A surface that mixes oily side chains with charged and polar ones poses a double problem: a binder must cover the first kind without robbing the second of hydrogen bonds. This site on the KfrB domain-containing protein of Neisseria gonorrhoeae was such a surface, built mostly from strands. The increases, decreases and unchanged results described here, like the structures behind them, were all computed rather than measured.

Target sequence: MEAEKQRVLVLNKQHLFETEKDGKWITQAVKPAPANMKPGIYLLHTAKSPQDSVRYEGQIVFQNDSYVYQKTRQSIVTYPCPLSAPVPSVGEVV

Starting nanobody sequence: QVQLVESGGGLVQAGGSLRLSCAVSGRISSNLVVGWFRQAPGKEREFVAGILWDADYSYVADSAKGRFTISRDNAKNSVYLQMDSLKPEDTALYYCAAVDFIKSKDTTKASAYDYWGQGTQVTVSS

The two are predicted to dock like this:
């Protein structure tokens, strides 16, 4: 079974978190987007766990209480929020 | 390419209502934003309202908030602007416009839009 479809849209300096229901995208939250975040569509449900020993660089596009989502050139990776370090902010490039 | 044809303009008394329609045809992508703009004599084009083609997200200018509602009917490939409680200052040529939002930093600006209709005149008399 595919994970729940989730995405972020960025337009008009707004960051829209959306989930898909019955073939329609429903906006669940709207927040200001960081100035350095380009308009676009970020399909969070396609995210993969990072591979050990691989360094990933890219922009943080979403986070919740448990996970951070980072857009690389090729894909989105997701990993648990750090327990003992600051959680990266949306828009930060790490 | 996208083509846009507006309709529904006309003369109406202050306090009245009009519904504008924008027929959208051509290559309609899921990233499409359709917006309504207006231009009064001697003024620049002003954003009125916008809607995503493939999400339930819309946004309106402060001057239209509470009076104008934007909606769409994807089965009819149409976007609507319902204008209630019209005032003489709403008199303008109304345009619908479209853009793929991935290409645009700010879809509340006329300069962001690639495709335009010819406009429909709305005249509100006192």
């Amino acid at each position: 079974m595919e994970a729940e479809k989730q995405r972020v849209l960025v337009l008009n300096k707004q960051h829209l978190f959306e989930t898909e229901k019955d073939g329609k995208w429903i906006t669940q939250a709207v927040k200001p987007a960081p100035a350095n975040m380009k308009p676009g569509i970020y399909l969070l449900h396609t995210a993969k766990s990072p591979q050990d020993s691989v360094r990933y660089e890219g922009q943080i596009v979403f986070q919740n209480d448990s996970y951070v989502y980072q857009k690389t050139r090729q894909s989105i990776v997701t990993y648990p929020c750090p327990l003992s370090a600051p959680v990266p902010s949306v828009g930060e490039v790490v | 390419q996208v083509q846009l044809v507006e309709s529904g303009g006309g003369l109406v008394q202050a306090g009245g209502s009009l519904r504008l329609s924008c027929a959208v045809s051509g290559r309609i992508s899921s990233n499409l934003v359709v917006g309504w703009f207006r231009q009064a004599p001697g003024k620049e084009r002003e954003f009125v309202a916008g809607i995503l083609w493939d999400a339930d997200y819309s946004y309106v200018a402060d001057s239209a908030k509470g009076r104008f509602t934007i909606s769409r009917d994807n089965a009819k490939n149409s976007v609507y602007l319902q204008m209630d409680s019209l005032k003489p200052e709403d008199t303008a040529l109304y345009y619908c416009a479209a853009v793929d939002f991935i290409k645009s930093k700010d879809t509340t600006k006329a300069s962001a839009y690639d495709y335009w209709g010819q406009g429909t005149q709305v005249t509100v008399s006192s």

Residues are numbered sequentially along each chain, not by an antibody scheme. The nanobody's CDR2 loop lay against the target's Arg7, Leu11, Leu16, Ile26 and Thr27, while its CDR3 covered Leu9, Leu11, Asn12, Gly40 and Ile41. Each step mutated the template, meaning the best design so far, and was judged against it.

The first step combined Ala55Ser in CDR2 with Ile102Ser in CDR3. Ala55 had only grazed the target's Arg7, Glu18 and Trp25, while Ile102 had rested on its Ile41. With these mutations, the complex was predicted to form more readily, and both entered the template. Ser55 hydrogen-bonded to the target's Glu18 and Thr27, while Ser102 merely brushed Pro39 and Gly40. The binder's Asp54 gained a salt bridge to Arg7, and its Tyr59 lost a hydrogen bond to Asn12. A hydroxyl among polar neighbours plausibly helped, though neither mutation was tested alone.

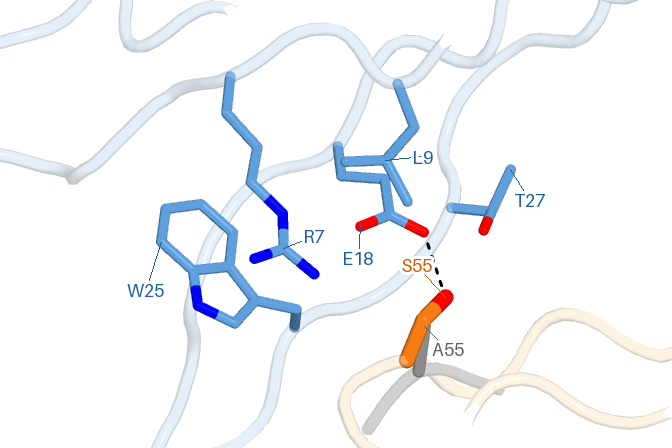
Ala55Ser is shown among the target's Arg7, Glu18, Trp25 and Thr27, with the old side chain gray, the new one orange and target residues blue. Here and below, any dashes link polar atoms that lie close in one sampled model; the discussion ignores those that don't recur across predictions.

Next came Asp54Ser and Asp56Tyr. Asp54 had held the target's Arg7 by a backbone hydrogen bond and the salt bridge. Asp56, although near the like-charged Glu18, had lain against Ile26 and hydrogen-bonded to Thr27 and the Trp25 backbone. Swapping in the pair gave a weaker predicted binder. Ser54 still hydrogen-bonded to Arg7, but Tyr56 gave up the aspartate's network and leaned on the target's Lys24. That loss probably outweighed any relief from charge repulsion.

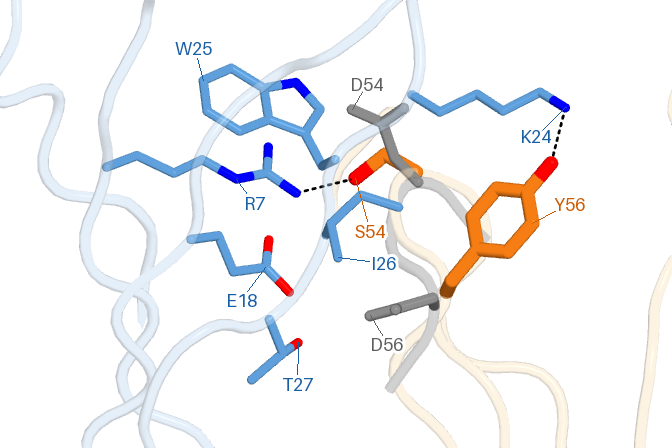
Asp56Tyr and Asp54Ser are shown with the target's Arg7, Lys24, Trp25, Ile26 and Thr27.

Ser30Tyr altered a CDR1 residue that had just reached the target's Ile41. Next to the template, this variant was predicted to bind about equally well, and it was not kept. Tyr30 touched Ile41 just as lightly, so the ring seemed to find little extra surface to cover.

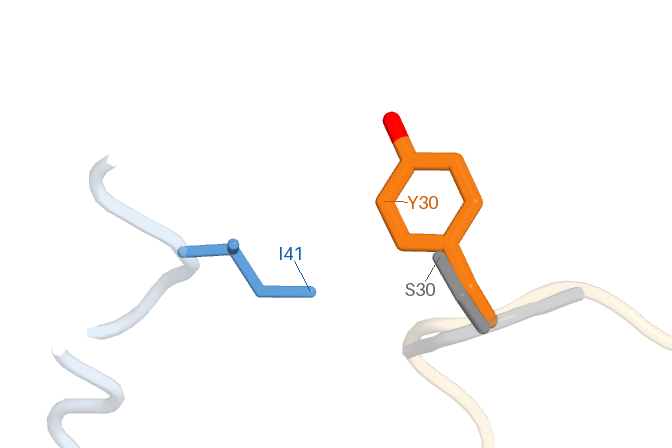
Ser30Tyr is shown beside the target's Ile41.

The following step paired Asn31Met, at another CDR1 residue skimming the target's Ile41, with Asp54Leu, at the partner of its Arg7. Predicted affinity decreased sharply. Met31 settled against Gly40 and Ile41, but Leu54 kept only the backbone bond to Arg7, and the binder's Ser55 let go of Thr27. An oily side chain with nothing to offer the arginine was the likelier culprit, although the methionine could not be cleared.

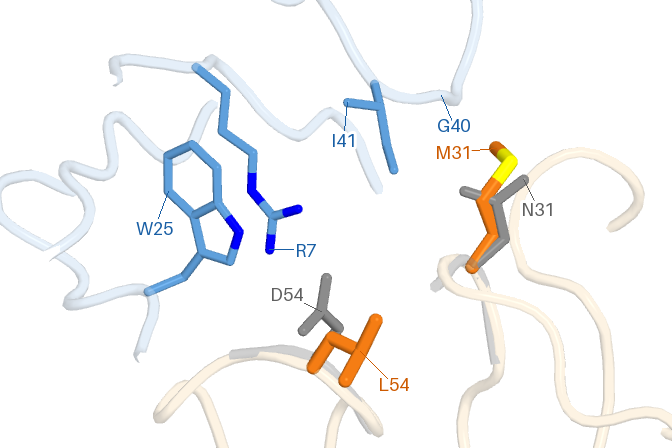
Asp54Leu and Asn31Met are shown with the target's Arg7, Trp25, Gly40 and Ile41.

Thr107Ile replaced a CDR3 residue that had gripped the target's Asn12 through backbone and side-chain hydrogen bonds. Under this mutation, modelled binding was far worse. Ile107 lay against the target's Leu11, the bonds to Asn12 were gone, and even the binder's Asp54 lost its salt bridge. Isoleucine is branched like threonine but has no hydroxyl, which suggested that this polar anchor helped position the whole binder.

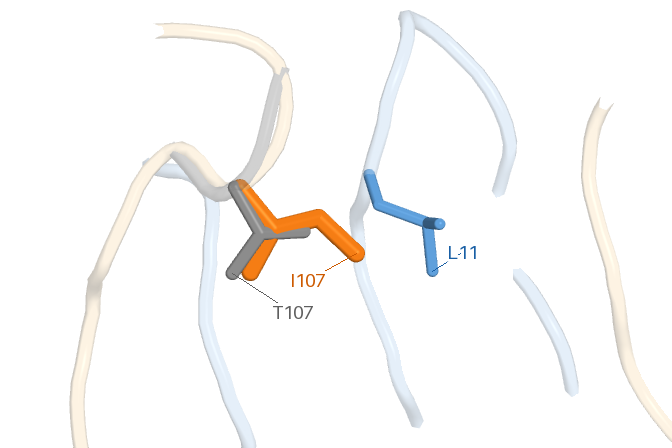
Thr107Ile is shown near the target's Leu11, with the old binder laid onto the new pose.

Leu52Ile and Tyr57Arg then changed two CDR2 residues, the first resting on the target's Leu11 and the second on its Leu16 and Val30. The complex was expected to form less readily. Ile52 reached both Leu9 and Leu11, while Arg57 kept Leu16 but lost Val30. A flexible, charged side chain may have covered this greasy patch poorly, but the isoleucine's share was unknown.

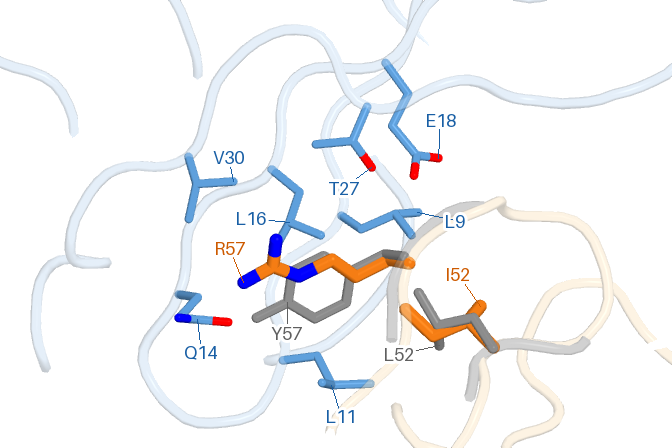
Tyr57Arg and Leu52Ile are shown with the target's Leu9, Leu11, Leu16 and Val30.

Another step joined Asp56Tyr, at the residue bonded to the target's Trp25 and Thr27, with Tyr57Trp, at the ring over Leu16 and Val30. Swapping these in left a binder predicted to be weaker. Trp57 spread across Leu16, Thr27 and Val30, and Tyr56 touched Lys24 and Ile26, but the aspartate's hydrogen bonds vanished again. Added nonpolar contact apparently could not replace them.

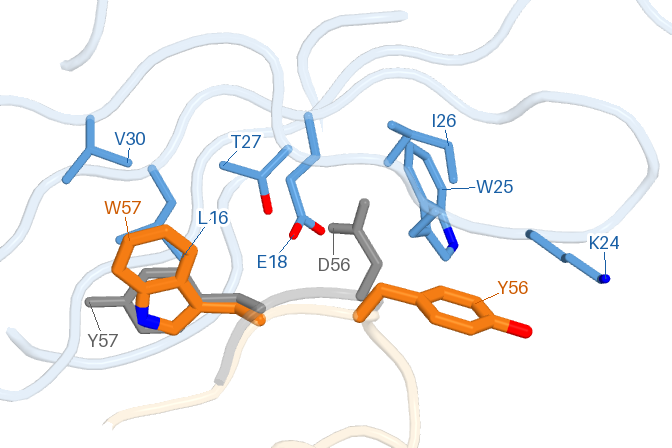
Tyr57Trp and Asp56Tyr are shown with the target's Leu16, Lys24, Ile26, Thr27 and Val30.

In CDR3, Ser102Gly and Thr107Lys changed a residue at the fringe of the target's Pro39 and Gly40, and the partner of its Asn12. Next to the template, the variant was predicted to bind far worse. No reliable bound arrangement emerged, so there were no contacts to interpret. Losing the threonine again was a plausible cause, though glycine might also have loosened the loop.

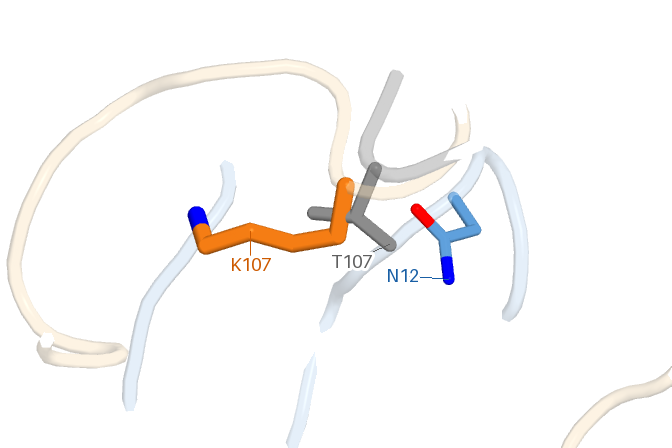
Thr107Lys is shown with the target's Asn12.

Tyr57Phe removed only the hydroxyl from the ring that covered the target's Leu16 and Val30. Predicted affinity increased, and the variant became the template. Phe57 kept Leu16 but left Val30, while the binder's Tyr59 came to rest on Leu11. The contacts did not fully explain the gain. Perhaps a plain ring suited this nonpolar patch because it carried no polar group to strip of water.

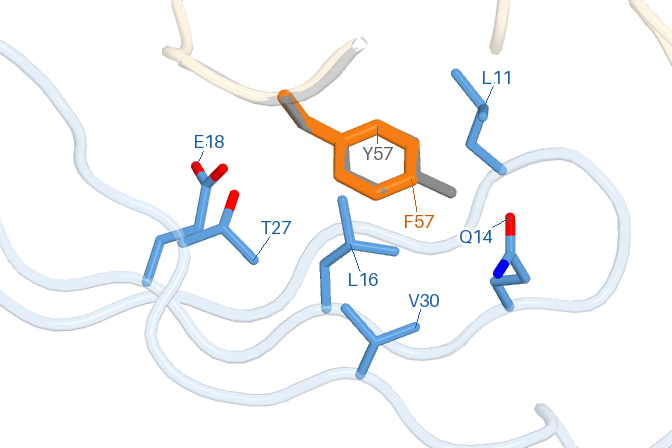
Tyr57Phe is shown among the target's Leu11, Gln14, Leu16 and Val30.

Asp54Ser was then paired with Ser104Gly. Asp54 had bridged to the target's Arg7, and Ser104, in CDR3, had lightly touched its Pro39. Under these mutations, computed binding was much worse. Ser54 hydrogen-bonded to Arg7 and the Trp25 backbone, and Gly104 skimmed Pro39 and Gly40. Meanwhile the binder's Asp56 lost Trp25 and Ile26, and its Thr107 lost the backbone bond to Asn12. Glycine's flexibility may have unsettled CDR3 and shifted both anchors.

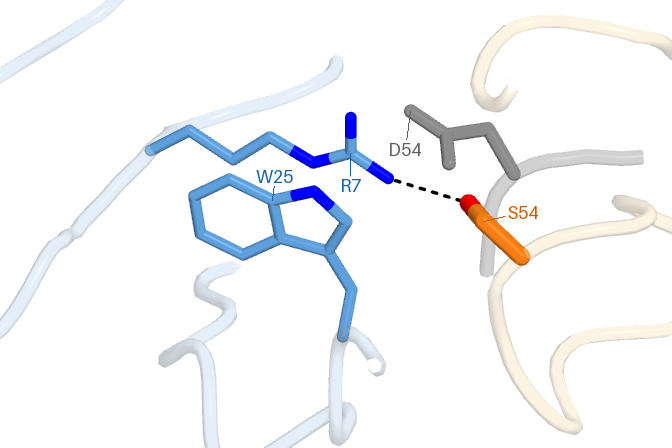
Asp54Ser is shown with the target's Arg7 and Trp25.

Leu52Glu and Asp56Glu followed, at the residue resting on the target's Leu11 and the one bonded to its Trp25 and Thr27. The complex was predicted to form far less readily, and the binder could not be placed with confidence. Burying a charge against leucine is costly, and a longer acid might overshoot the aspartate's partners, so either mutation could have been responsible.

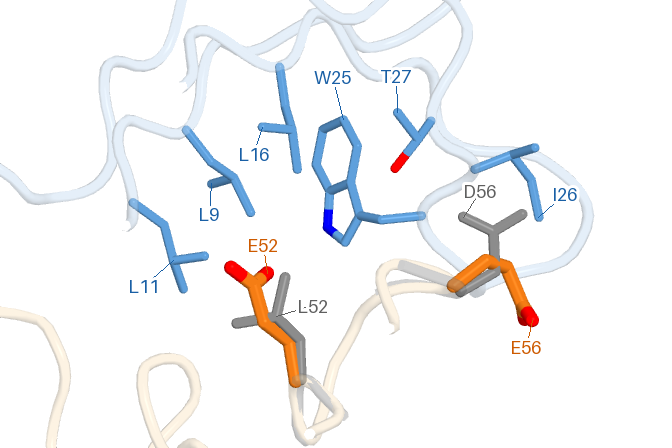
Asp56Glu and Leu52Glu are shown with the target's Leu11, Trp25, Ile26 and Thr27, the variant laid onto the earlier design's pose.

Lys103Met and Ser111Glu altered CDR3 residues that had no lasting contact with the target. Swapping them in produced a weaker binder in the prediction. Neither new side chain engaged the target, so the contacts offered no explanation. Both mutations made the loop more negative, which might have mattered.

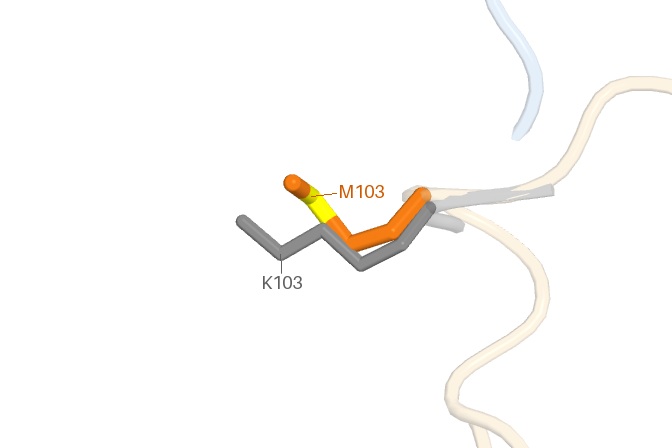
Lys103Met is shown, with no target residue close enough to draw.

Asp54Ser was next made alone, at the salt bridge to the target's Arg7. This variant was predicted to bind as well as the template, which stayed in place. Ser54 kept the backbone bond and offered Arg7 a side-chain hydrogen bond, while the binder's Phe57 picked up Leu11. The charge thus seemed dispensable, which pointed to Ser104Gly and Asp56Tyr as the likely liabilities in the earlier pairings.

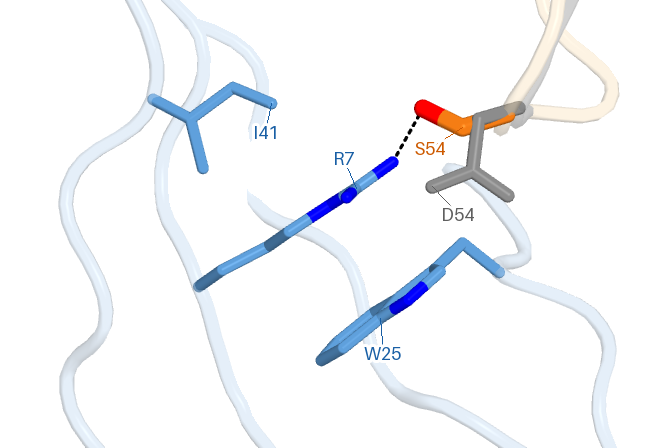
Asp54Ser is shown with the target's Arg7, Trp25 and Ile41.

Asn31Glu in CDR1 came with Lys105Gln in CDR3. Asn31 had only grazed the target's Ile41, and Lys105 its Asn12. Predicted affinity increased, and both mutations were carried forward. Glu31 sat against Ile41 and Gln105 against Pro39, while the binder's Phe101 extended its contact to Val10 and its Tyr59 left Leu11. A snugger fit along this edge was a reasonable explanation, though the credit could not be divided.

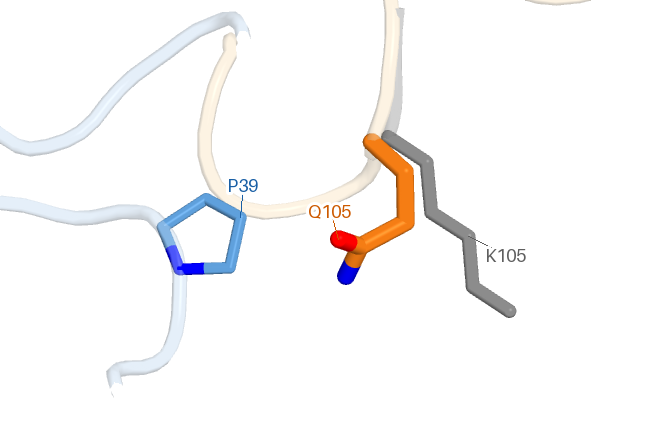
Lys105Gln is shown beside the target's Pro39.

Lys103Met was then tested by itself, again replacing a lysine with no steady partner on the target. Under this mutation, predicted binding was worse. Met103 found no partner either, so the contacts gave no reason. The lysine may have acted indirectly, through loop shape or overall charge.

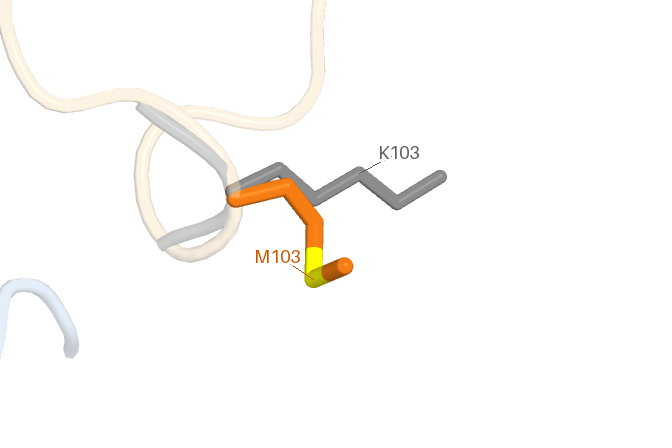
Lys103Met is shown without target residues, since none lay near enough.

Asp54Trp put a large ring where the aspartate had held the target's Arg7. The complex was expected to form much less readily. The binder shifted, with Trp54 lying against Leu9 and Trp25 and hydrogen-bonding to Glu18. Although the binder's Glu31 took up a salt bridge to Arg7, it left Ile41, while Leu52 lost Leu11 and Ser55 lost Glu18. The ring probably found room only by displacing established contacts.

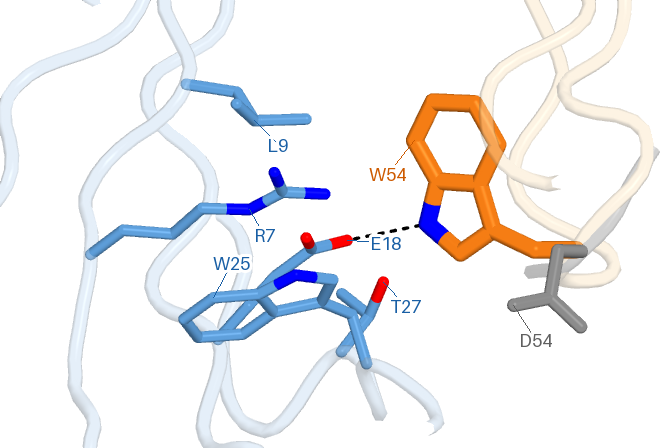
Asp54Trp is shown with the target's Arg7, Leu9, Glu18 and Trp25, the old binder laid onto the new pose.

Asp54Ser was also tried on the updated template, where Asp54 still bridged to the target's Arg7. Swapping it in gave a design predicted to bind about like the template, and it was not adopted. Ser54 again hydrogen-bonded to Arg7, while the binder's Phe57 gained Leu11 and its Phe101 lost Val10. A small polar side chain appeared to be enough here.

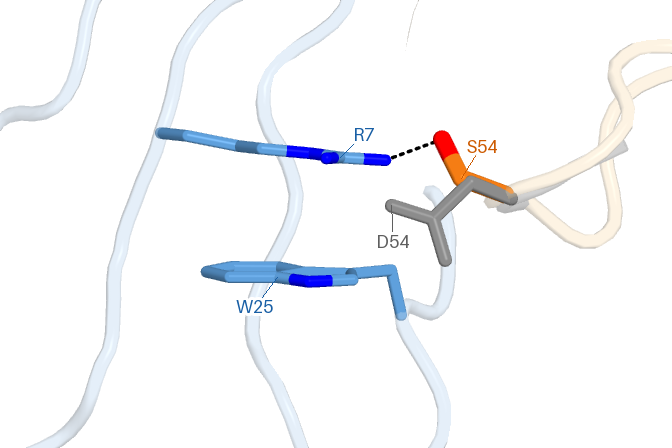
Asp54Ser is shown beside the target's Arg7 and Trp25.

The best design overall carried Asn31Glu, Ala55Ser, Tyr57Phe, Ile102Ser and Lys105Gln. It was predicted to bind far better than the starting nanobody, with moderate confidence in the modelled interface.

Final nanobody sequence: QVQLVESGGGLVQAGGSLRLSCAVSGRISSELVVGWFRQAPGKEREFVAGILWDSDFSYVADSAKGRFTISRDNAKNSVYLQMDSLKPEDTALYYCAAVDFSKSQDTTKASAYDYWGQGTQVTVSS

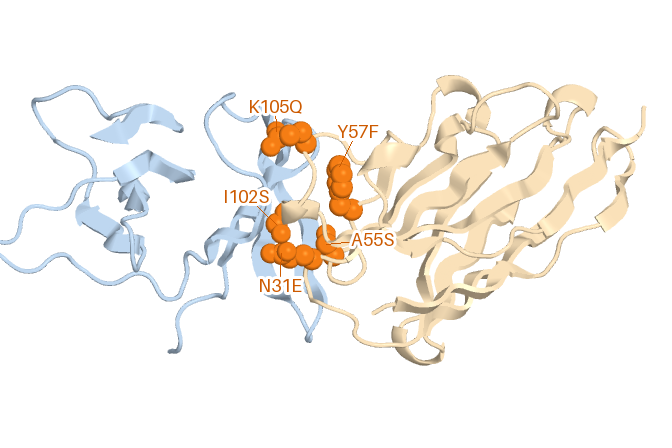
The final complex is shown with the target pale blue, the binder pale orange and the side chains that differ from the start as orange spheres.

The predictions favored nonpolar cover for the target's oily strands: the binder's Leu52 on Leu11, Phe57 on Leu16, and Phe101, which was never varied, across Leu9 to Leu11, Gly40 and Ile41. Around these they favored short hydrogen-bonding side chains: aspartate or serine at binder position 54 for Arg7, Ser55 for Glu18, Asp56 for Trp25 and Thr27, and Thr107 for Asn12. At the edge, Glu31 and Gln105 together suited the target's Ile41 and Pro39.

On the binder, the predictions argued against bulky nonpolar residues at 54, replacing Thr107, and methionine at 103. Less certainly, since these came only in pairs, they disfavored longer side chains at 56, charges at 52 or 57, and glycine at 102 or 104. Extra oily contact was generally a poor trade when it cost a well-placed hydrogen bond.